The starting design is a nanobody (VHH) modelled against an SRPBCC family protein from Pseudomonadota. The target sequence may represent just one domain of that protein.

Target: MAKVKMSTPLPVPADQVWKLIGGFNALPDWHPAVQKSELADGGRVRRLQLLGGASLVERMESFDDNDHVYTYSIEKGALPVANYKSTVRVRQDEGKEGCVVEWSGDFVPAGVPENDAVATMQGIYQAGLDNLRKLFNV

Starting nanobody: QVQLQESGGGLVQPGGSLRLSCAASGSNLPFLNMGWYRQAPGKQRELVAAIDFLGGTTYADSVKGRFTISRDNAKNTVYLQMNSLKPEDTAVYYCTAVDFSSFRRYWGQGTQVTVSS

The predicted pose of the binder on its target:
Amino acid sequence: MAKVKMSTPLPVPADQVWKLIGGFNALPDWHPAVQKSELADGGRVRRLQLLGGASLVERMESFDDNDHVYTYSIEKGALPVANYKSTVRVRQDEGKEGCVVEWSGDFVPAGVPENDAVATMQGIYQAGLDNLRKLFNV
Amino acid sequence: QVQLQESGGGLVQPGGSLRLSCAASGSNLPFLNMGWYRQAPGKQRELVAAIDFLGGTTYADSVKGRFTISRDNAKNTVYLQMNSLKPEDTAVYYCTAVDFSSFRRYWGQGTQVTVSS
Repeated sequence: MAKVKMSTPLPVPADQVWKLIGGFNALPDWHPAVQKSELADGGRVRRLQLLGGASLVERMESFDDNDHVYTYSIEKGALPVANYKSTVRVRQDEGKEGCVVEWSGDFVPAGVPENDAVATMQGIYQAGLDNLRKLFNV
Repeated sequence: QVQLQESGGGLVQPGGSLRLSCAASGSNLPFLNMGWYRQAPGKQRELVAAIDFLGGTTYADSVKGRFTISRDNAKNTVYLQMNSLKPEDTAVYYCTAVDFSSFRRYWGQGTQVTVSS
């Protein structure tokens, strides 16, 4: 079982960041690897078109708007992982104006060595977190 | 680190067929999601078909049922079989690959497909 956990601080309140990233259909608005997202199954599934045209289908497993966190899995994917469970969280810095965006995943490598699966997920998480910093002028 | 070489373009009559090939060389080749985009004169580059490293495929609506994307991992080559060609399929076809570990996208030089009588 491989694990990846990455984060970035942002100098804005958690609520402000969550308005951009907390919607399950919001990935095209902030993640440069996602070109399109369409909801299905009453909003519990997102069908993604990735950079390069490949498809990815993900299922929301839990959502907590008050705590700024959701978890999801991959139903059908263009990524080299299986048994994928992931968490997106925005955590307010207590007593400060800023927050921390956290993105983590637990998975088994699929069709590739573990180091390559880890590097792939790190690349995806890093690209999203880097773009959030750009969007919030960091 | 990845180089893409297209081949198989040309001039064909309406209703005809062509097979495009894209040979990849470099590192991390088995993990690439690859695809074909095309660009007609005066238009934006658009997705035609994509194939992930697991063999899953995606097609633009305009080509479904006429085009088939496939891959041969032993040869590091992706193919686009184009049947029932129409004049609106005329474009430069570009092979592309995406490596998410480095967040890099690669393009081939393009190959011209012209459908005309």

Residues are numbered sequentially along each chain, not by an antibody scheme. The nanobody's CDR3 covers a largely hydrophobic patch, where Phe100 and Phe103 reach target Ala33 and a helix bearing Ile124 and Ala127. Binder Ser101 meets Ala119 of that helix, while Val98 and Arg105 lie against target Leu51. Framework residues Tyr37 and Leu47 rest on the target's Gly52–Gly53 turn, CDR2 lies along target Ala78 to Pro80, and Phe31 of CDR1 sits by target Val112.

All structures here are computed, and whether a mutation strengthens, weakens or maintains binding is likewise calculated, not measured. Each step starts from the best design so far, called the parent.

The first step is p.Asp52Asn + p.Phe53Trp + p.Ser101Thr. In the parent, Asp52 touches target Ala78, Phe53 leans on target Leu79, Pro80 and Val112, and Ser101 meets target Ala119. The variant ranks far worse. No reliable binding pose emerges, so there are no new contacts to read. Two of the side chains grow, which makes crowding plausible, but the lost charge could also matter.

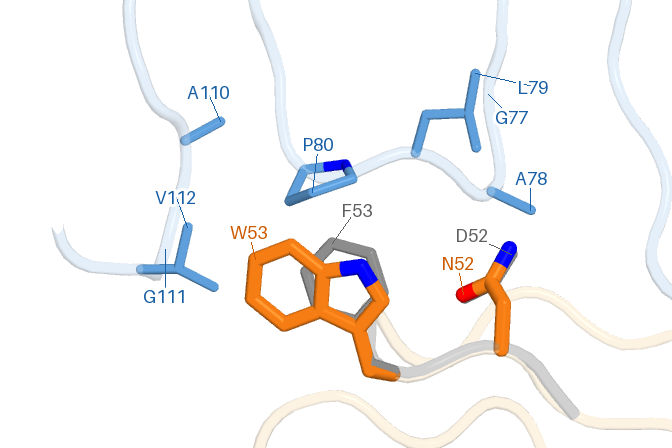
Binder p.Phe53Trp and p.Asp52Asn, overlaid on the parent's pose near target Ala78, Leu79, Pro80 and Val112, with old side chains gray, new ones orange and target residues blue. Here and below, any dashes link polar atoms that lie close in one sampled model; some don't hold up in repeat predictions, and the text doesn't count them.

Step two tries p.Phe53Tyr + p.Val98Ile + p.Arg105Ile. It alters the ring beside target Leu79, Pro80 and Val112, along with two neighbors of target Leu51. The predicted effect is strongly negative. Tyr53 gains a hydrogen bond to the backbone of target Ala110 but leaves Val112, and both isoleucines still reach Leu51. Binder Tyr37 also bonds to the backbone of target Gly52. However, binder Phe31, Phe100 and Phe103 lose touch with target Pro113, Ala33 and Leu51, respectively. The new hydrogen bonds apparently do not repay looser packing across the interface.

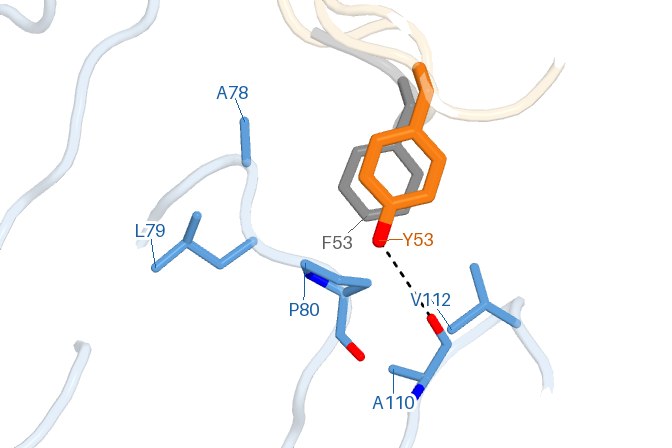
Binder p.Phe53Tyr beside target Leu79, Pro80, Ala110 and Val112.

Step three, p.Phe100Thr + p.Ser101Leu + p.Arg105Asn, falls entirely in CDR3. Phe100 nestles among target Ala33, Leu50 and Ile124, while Ser101 and Arg105 touch target Ala119 and Leu51. This design is predicted to bind far worse and cannot be placed with confidence. Threonine would fill little of the hydrophobic space that the ring vacates, a possible cause that cannot be separated from the other mutations.

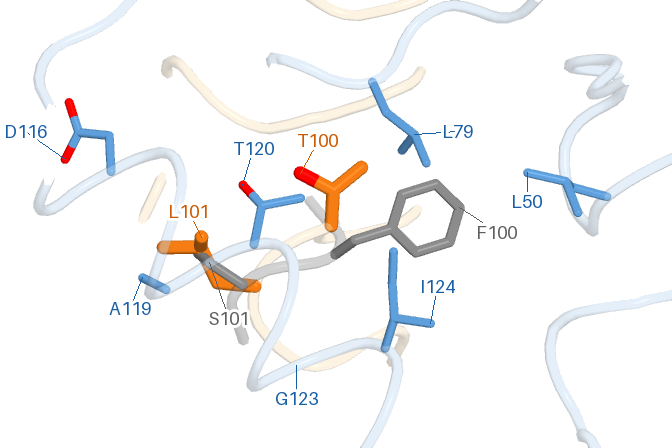
Binder p.Phe100Thr and p.Ser101Leu with target Leu50, Leu79, Ala119 and Ile124.

In step four, p.Asp52Glu + p.Val98Glu + p.Phe103Ile replaces the aspartate on target Ala78, the valine on target Leu51, and the ring spanning target Pro32, Ala33, Leu51 and Ala127. The result is far inferior by the score, and its pose is uncertain. Glutamate at position 98 is a reasonable suspect, since burying a charge against a leucine costs hydration and offers no polar partner.

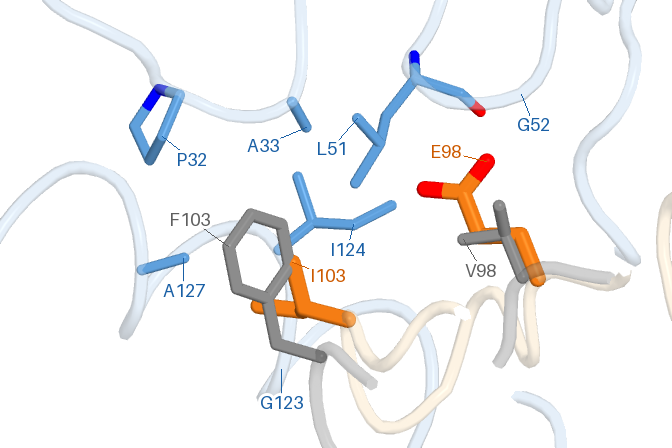
Binder p.Phe103Ile and p.Val98Glu, overlaid on the parent's pose near target Pro32, Ala33, Leu51 and Ala127.

Step five introduces p.Thr58Asn + p.Val98Phe + p.Ser101Ala. Thr58 forms a hydrogen bond with target Ser55, and Val98 and Ser101 contact target Leu51 and Ala119. The combination ranks far worse, leaving the starting design as the parent. There is no dependable structure to explain why. The largest gain in bulk is at position 98, but a combined loss is not a verdict on each mutation.

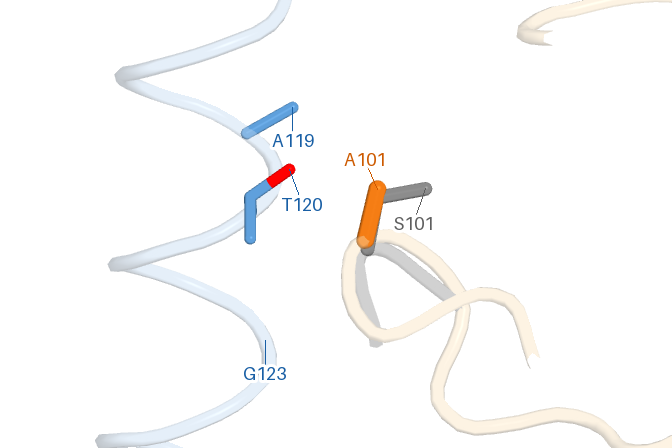
Binder p.Ser101Ala facing target Ala119, Thr120 and Gly123.

Step six is p.Asn28Ser + p.Leu54Gln + p.Phe103Met. Asn28 has no lasting contact with the target, Leu54 grazes target Gly77 and Leu79, and Phe103 covers target Pro32, Ala33, Leu51 and Ala127. The set is predicted to be beneficial, and all three mutations enter the new parent. Met103 keeps Ala33 and Ala127 and exchanges its other partners for target Ile124. Gln54 remains a light contact, now also near target Pro80 and Ala110, and Ser28 stays off the interface. Flexible methionine may follow the helix better than a rigid ring, though glutamine could also suit an exposed edge better than leucine.

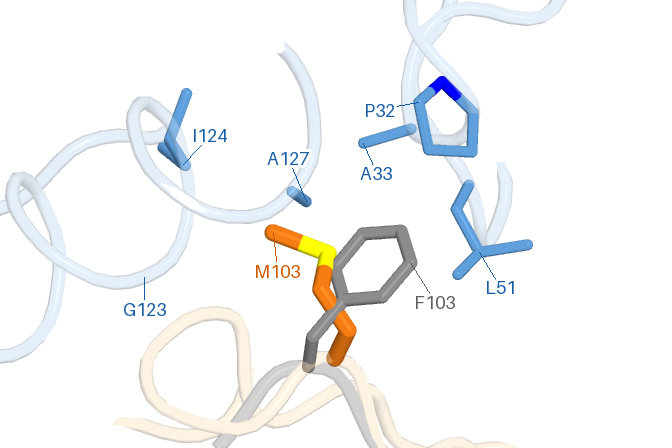
Binder p.Phe103Met among target Pro32, Ala33, Leu51, Ile124 and Ala127.

Step seven applies p.Pro30Leu + p.Phe53Trp + p.Ser101Asn. In this parent, Pro30 makes no consistent contact, Phe53 rests on target Leu79 and Pro80, and Ser101 still meets target Ala119. The predicted effect is strongly negative, with no trustworthy pose. As in the first step, tryptophan at 53 accompanies a larger residue at 101, so either site may be short of room.

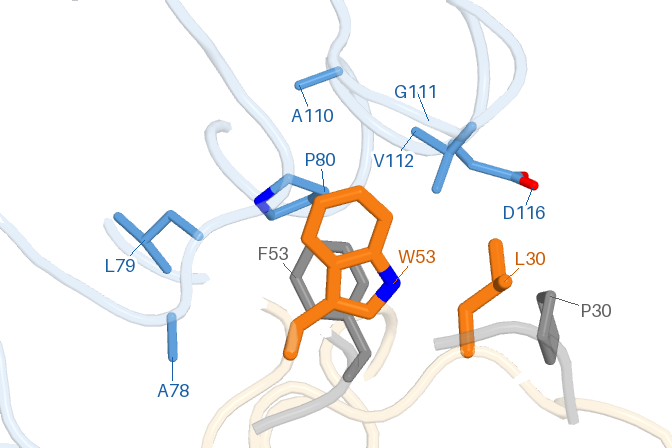
Binder p.Phe53Trp and p.Pro30Leu near target Leu79, Pro80, Val112 and Asp116.

Step eight pairs p.Phe100Thr + p.Ser101Arg. Here Phe100 touches target Ala33, Leu50, Leu79 and Ile124, with Ser101 alongside on target Ala119. The pair is predicted to be highly deleterious, and the nanobody finds no well-defined position. Changing just these adjacent residues is enough to upset the model, perhaps by removing a hydrophobic anchor, pushing a long charged chain against the helix, or both.

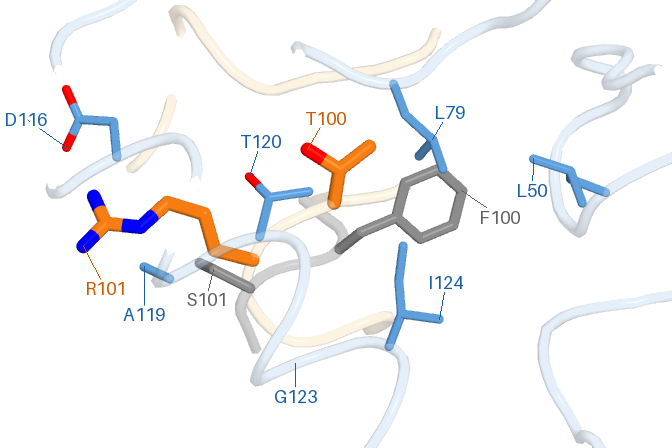
Binder p.Phe100Thr and p.Ser101Arg with target Leu50, Leu79, Ala119 and Ile124.

Step nine, p.Phe53Pro + p.Thr58Asn, replaces the CDR2 ring on target Leu79 and Pro80 and the threonine bonded to target Ser55. The variant ranks better and becomes the parent. Asn58 lies against Ser55 and forms a hydrogen bond with the backbone of target Gly53. Pro53 only brushes target Ala78, and binder Asn33 loses its bond to that residue's backbone. The ring at 53 therefore seems dispensable. The gain may come from asparagine reaching an accessible glycine backbone, or from proline stiffening CDR2.

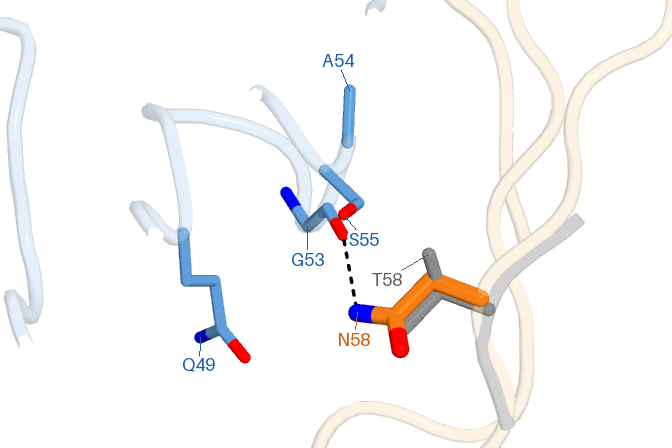
Binder p.Thr58Asn beside target Gln49, Gly53, Ala54 and Ser55.

Step ten tries p.Pro30Arg + p.Phe31Val + p.Val98Phe. Pro30 has no steady partner, Phe31 contacts target Val112, and Val98 contacts target Leu51. This design is predicted to bind worse. Arg30 skims target Pro80, Gly111 and Val112, Val31 adds target Asp116, and Phe98 adds target Gly52. Binder Gln54 bonds to the backbones of target Leu79 and Val81, but binder Tyr37, Leu47 and Asn58 lose their packing against target Gly52, Gly53 and Ser55. One reading is that the ring at 98 levers the framework away from the turn.

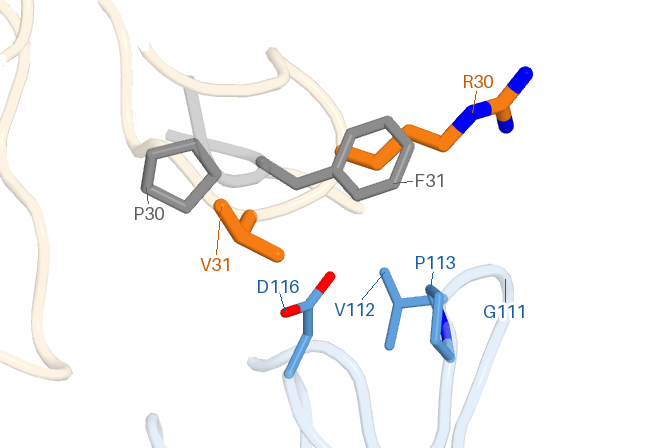
Binder p.Phe31Val and p.Pro30Arg near target Gly111, Val112, Pro113 and Asp116.

In step eleven, p.Val98Ile + p.Phe100Lys + p.Arg105Met changes the residues flanking target Leu51 and the ring set among target Ala33, Leu50 and Ile124. It is far inferior by the score and yields no credible pose. A charged lysine would be poorly matched to that nonpolar site, although changes at 98 and 105 also feature in the loss at step two.

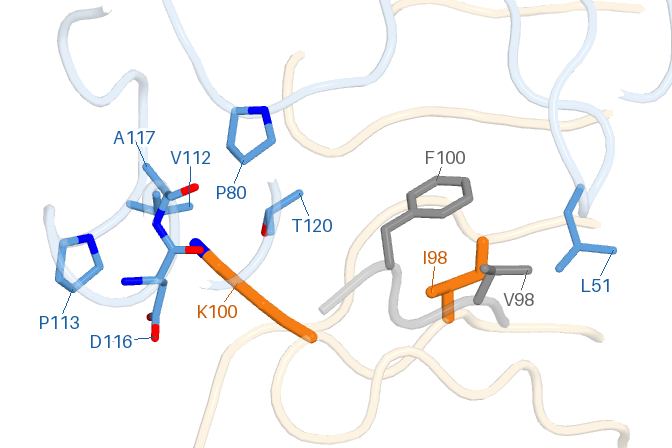
Binder p.Phe100Lys and p.Val98Ile, overlaid on the parent's pose, with target Leu51, Pro80, Asp116 and Thr120.

Step twelve is p.Ala50Pro + p.Phe100Leu + p.Ser101Gln. Ala50 sits against target Gly53, Phe100 occupies the same hydrophobic site, and Ser101 touches target Ala119. The variant ranks far worse, and its placement is unresolved. Keeping position 100 hydrophobic is not sufficient in this combination, but proline could distort the backbone at 50 and glutamine could crowd the target helix.

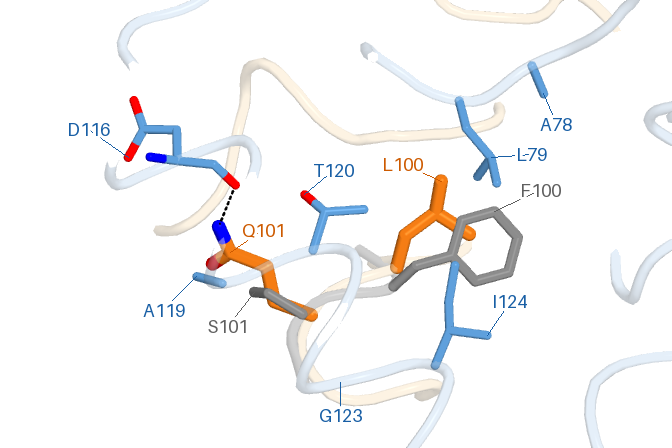
Binder p.Phe100Leu and p.Ser101Gln with target Leu79, Ala119, Thr120 and Ile124.

Step thirteen introduces p.Phe31Val + p.Ser101Ala + p.Arg105Phe, at residues touching target Val112, Ala119 and Leu51, respectively. The predicted effect is positive, and all three are carried forward. Val31 contacts target Val112 and Asp116, Ala101 keeps Ala119, and Phe105 covers target Gly52 as well as Leu51. A flat nonpolar ring plausibly suits that turn better than arginine, while alanine stays small and sheds a hydroxyl next to a methyl group. None can be credited alone. Val31 and Ala101 each appear earlier in a losing set, which shows how much companion mutations and the parent can matter.

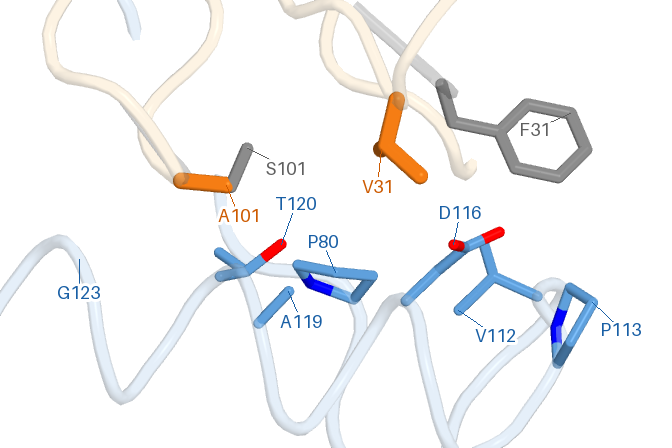
Binder p.Phe31Val and p.Ser101Ala near target Val112, Asp116, Ala119 and Thr120.

Step fourteen pairs p.Asn58Ser + p.Ala101Thr. Asn58 bonds to the backbone of target Gly53 and rests on Ser55, while Ala101 faces target Ala119. The pair is predicted to be strongly deleterious. Ser58 retains the hydrogen bond but loses Ser55, and Thr101 still touches Ala119. These modest differences do not readily explain so large a drop, though branched threonine may fit poorly against the helix.

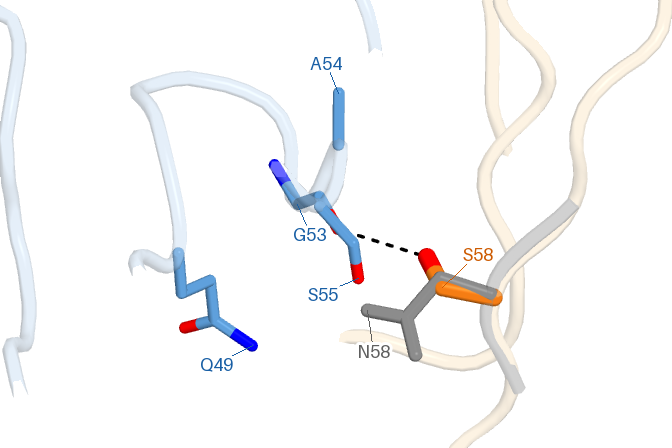
Binder p.Asn58Ser beside target Gln49, Gly53, Ala54 and Ser55.

Step fifteen applies p.Asn33Gln + p.Asn58Tyr + p.Phe105Leu. Binder Asn33 lightly contacts target Ala54 and Ala78, Asn58 holds target Gly53 and Ser55, and Phe105 covers target Leu51 and Gly52. The variant is predicted to bind far worse. Binder Gln33 and Gln54 gain hydrogen bonds to the backbones of target Ala78 and Leu79, but Tyr58 loses the bond to Gly53 and Leu105 reaches only Leu51. As in step ten, bonds gained along that loop seem not to offset a looser hold on the turn.

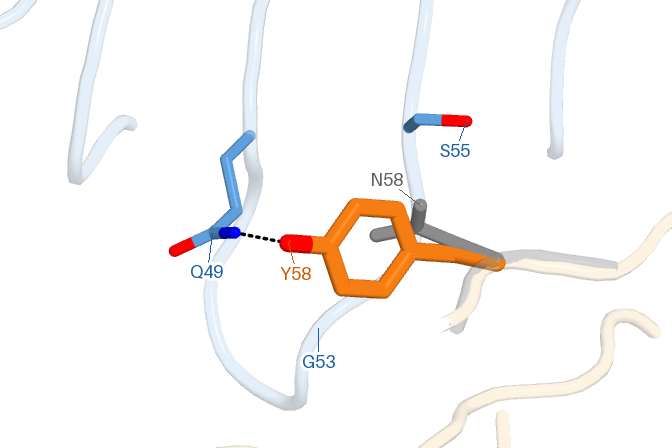
Binder p.Asn58Tyr beside target Gln49, Gly53 and Ser55.

The best design overall is the one from step thirteen, carrying p.Asn28Ser + p.Phe31Val + p.Phe53Pro + p.Leu54Gln + p.Thr58Asn + p.Ser101Ala + p.Phe103Met + p.Arg105Phe. It ranks far better than the start. Its interface is predicted with confidence and includes a hydrogen bond from binder Gln54 to the backbone of target Ala110.

Final nanobody: QVQLQESGGGLVQPGGSLRLSCAASGSSLPVLNMGWYRQAPGKQRELVAAIDPQGGTNYADSVKGRFTISRDNAKNTVYLQMNSLKPEDTAVYYCTAVDFASMRFYWGQGTQVTVSS

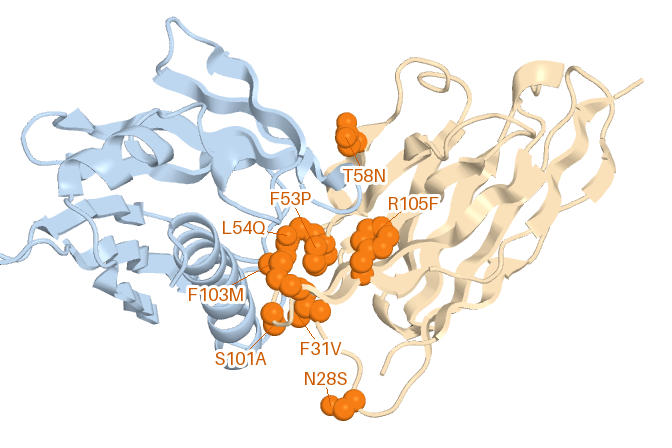
The whole final complex, with the target pale blue, the binder pale orange and side chains that differ from the start as orange spheres.

Against this target, the predictions favor a nonpolar CDR3 with closely matched side-chain sizes. Binder Phe100 and Met103 cover the patch formed by target Ala33, Leu50, Ile124 and Ala127, and a small alanine or serine at 101 faces target Ala119. They also favor a close hold on target Leu51 to Gly53, supplied by compact Val98, aromatic Phe105, the hydrogen-bonding amide of Asn58, and the original Tyr37, Leu47 and Ala50. Toward the edge, valine at binder position 31 and proline at 53 can replace aromatic rings, and polar glutamine fits at 54.

The predictions disfavor every tested combination that replaces binder Phe100, Val98 or Asp52, enlarges the ring at 53, or puts anything bigger than serine at 101, although none of these changes is tested alone. They also argue against gaining extra hydrogen bonds at the expense of packing on the hydrophobic patch and the glycine turn.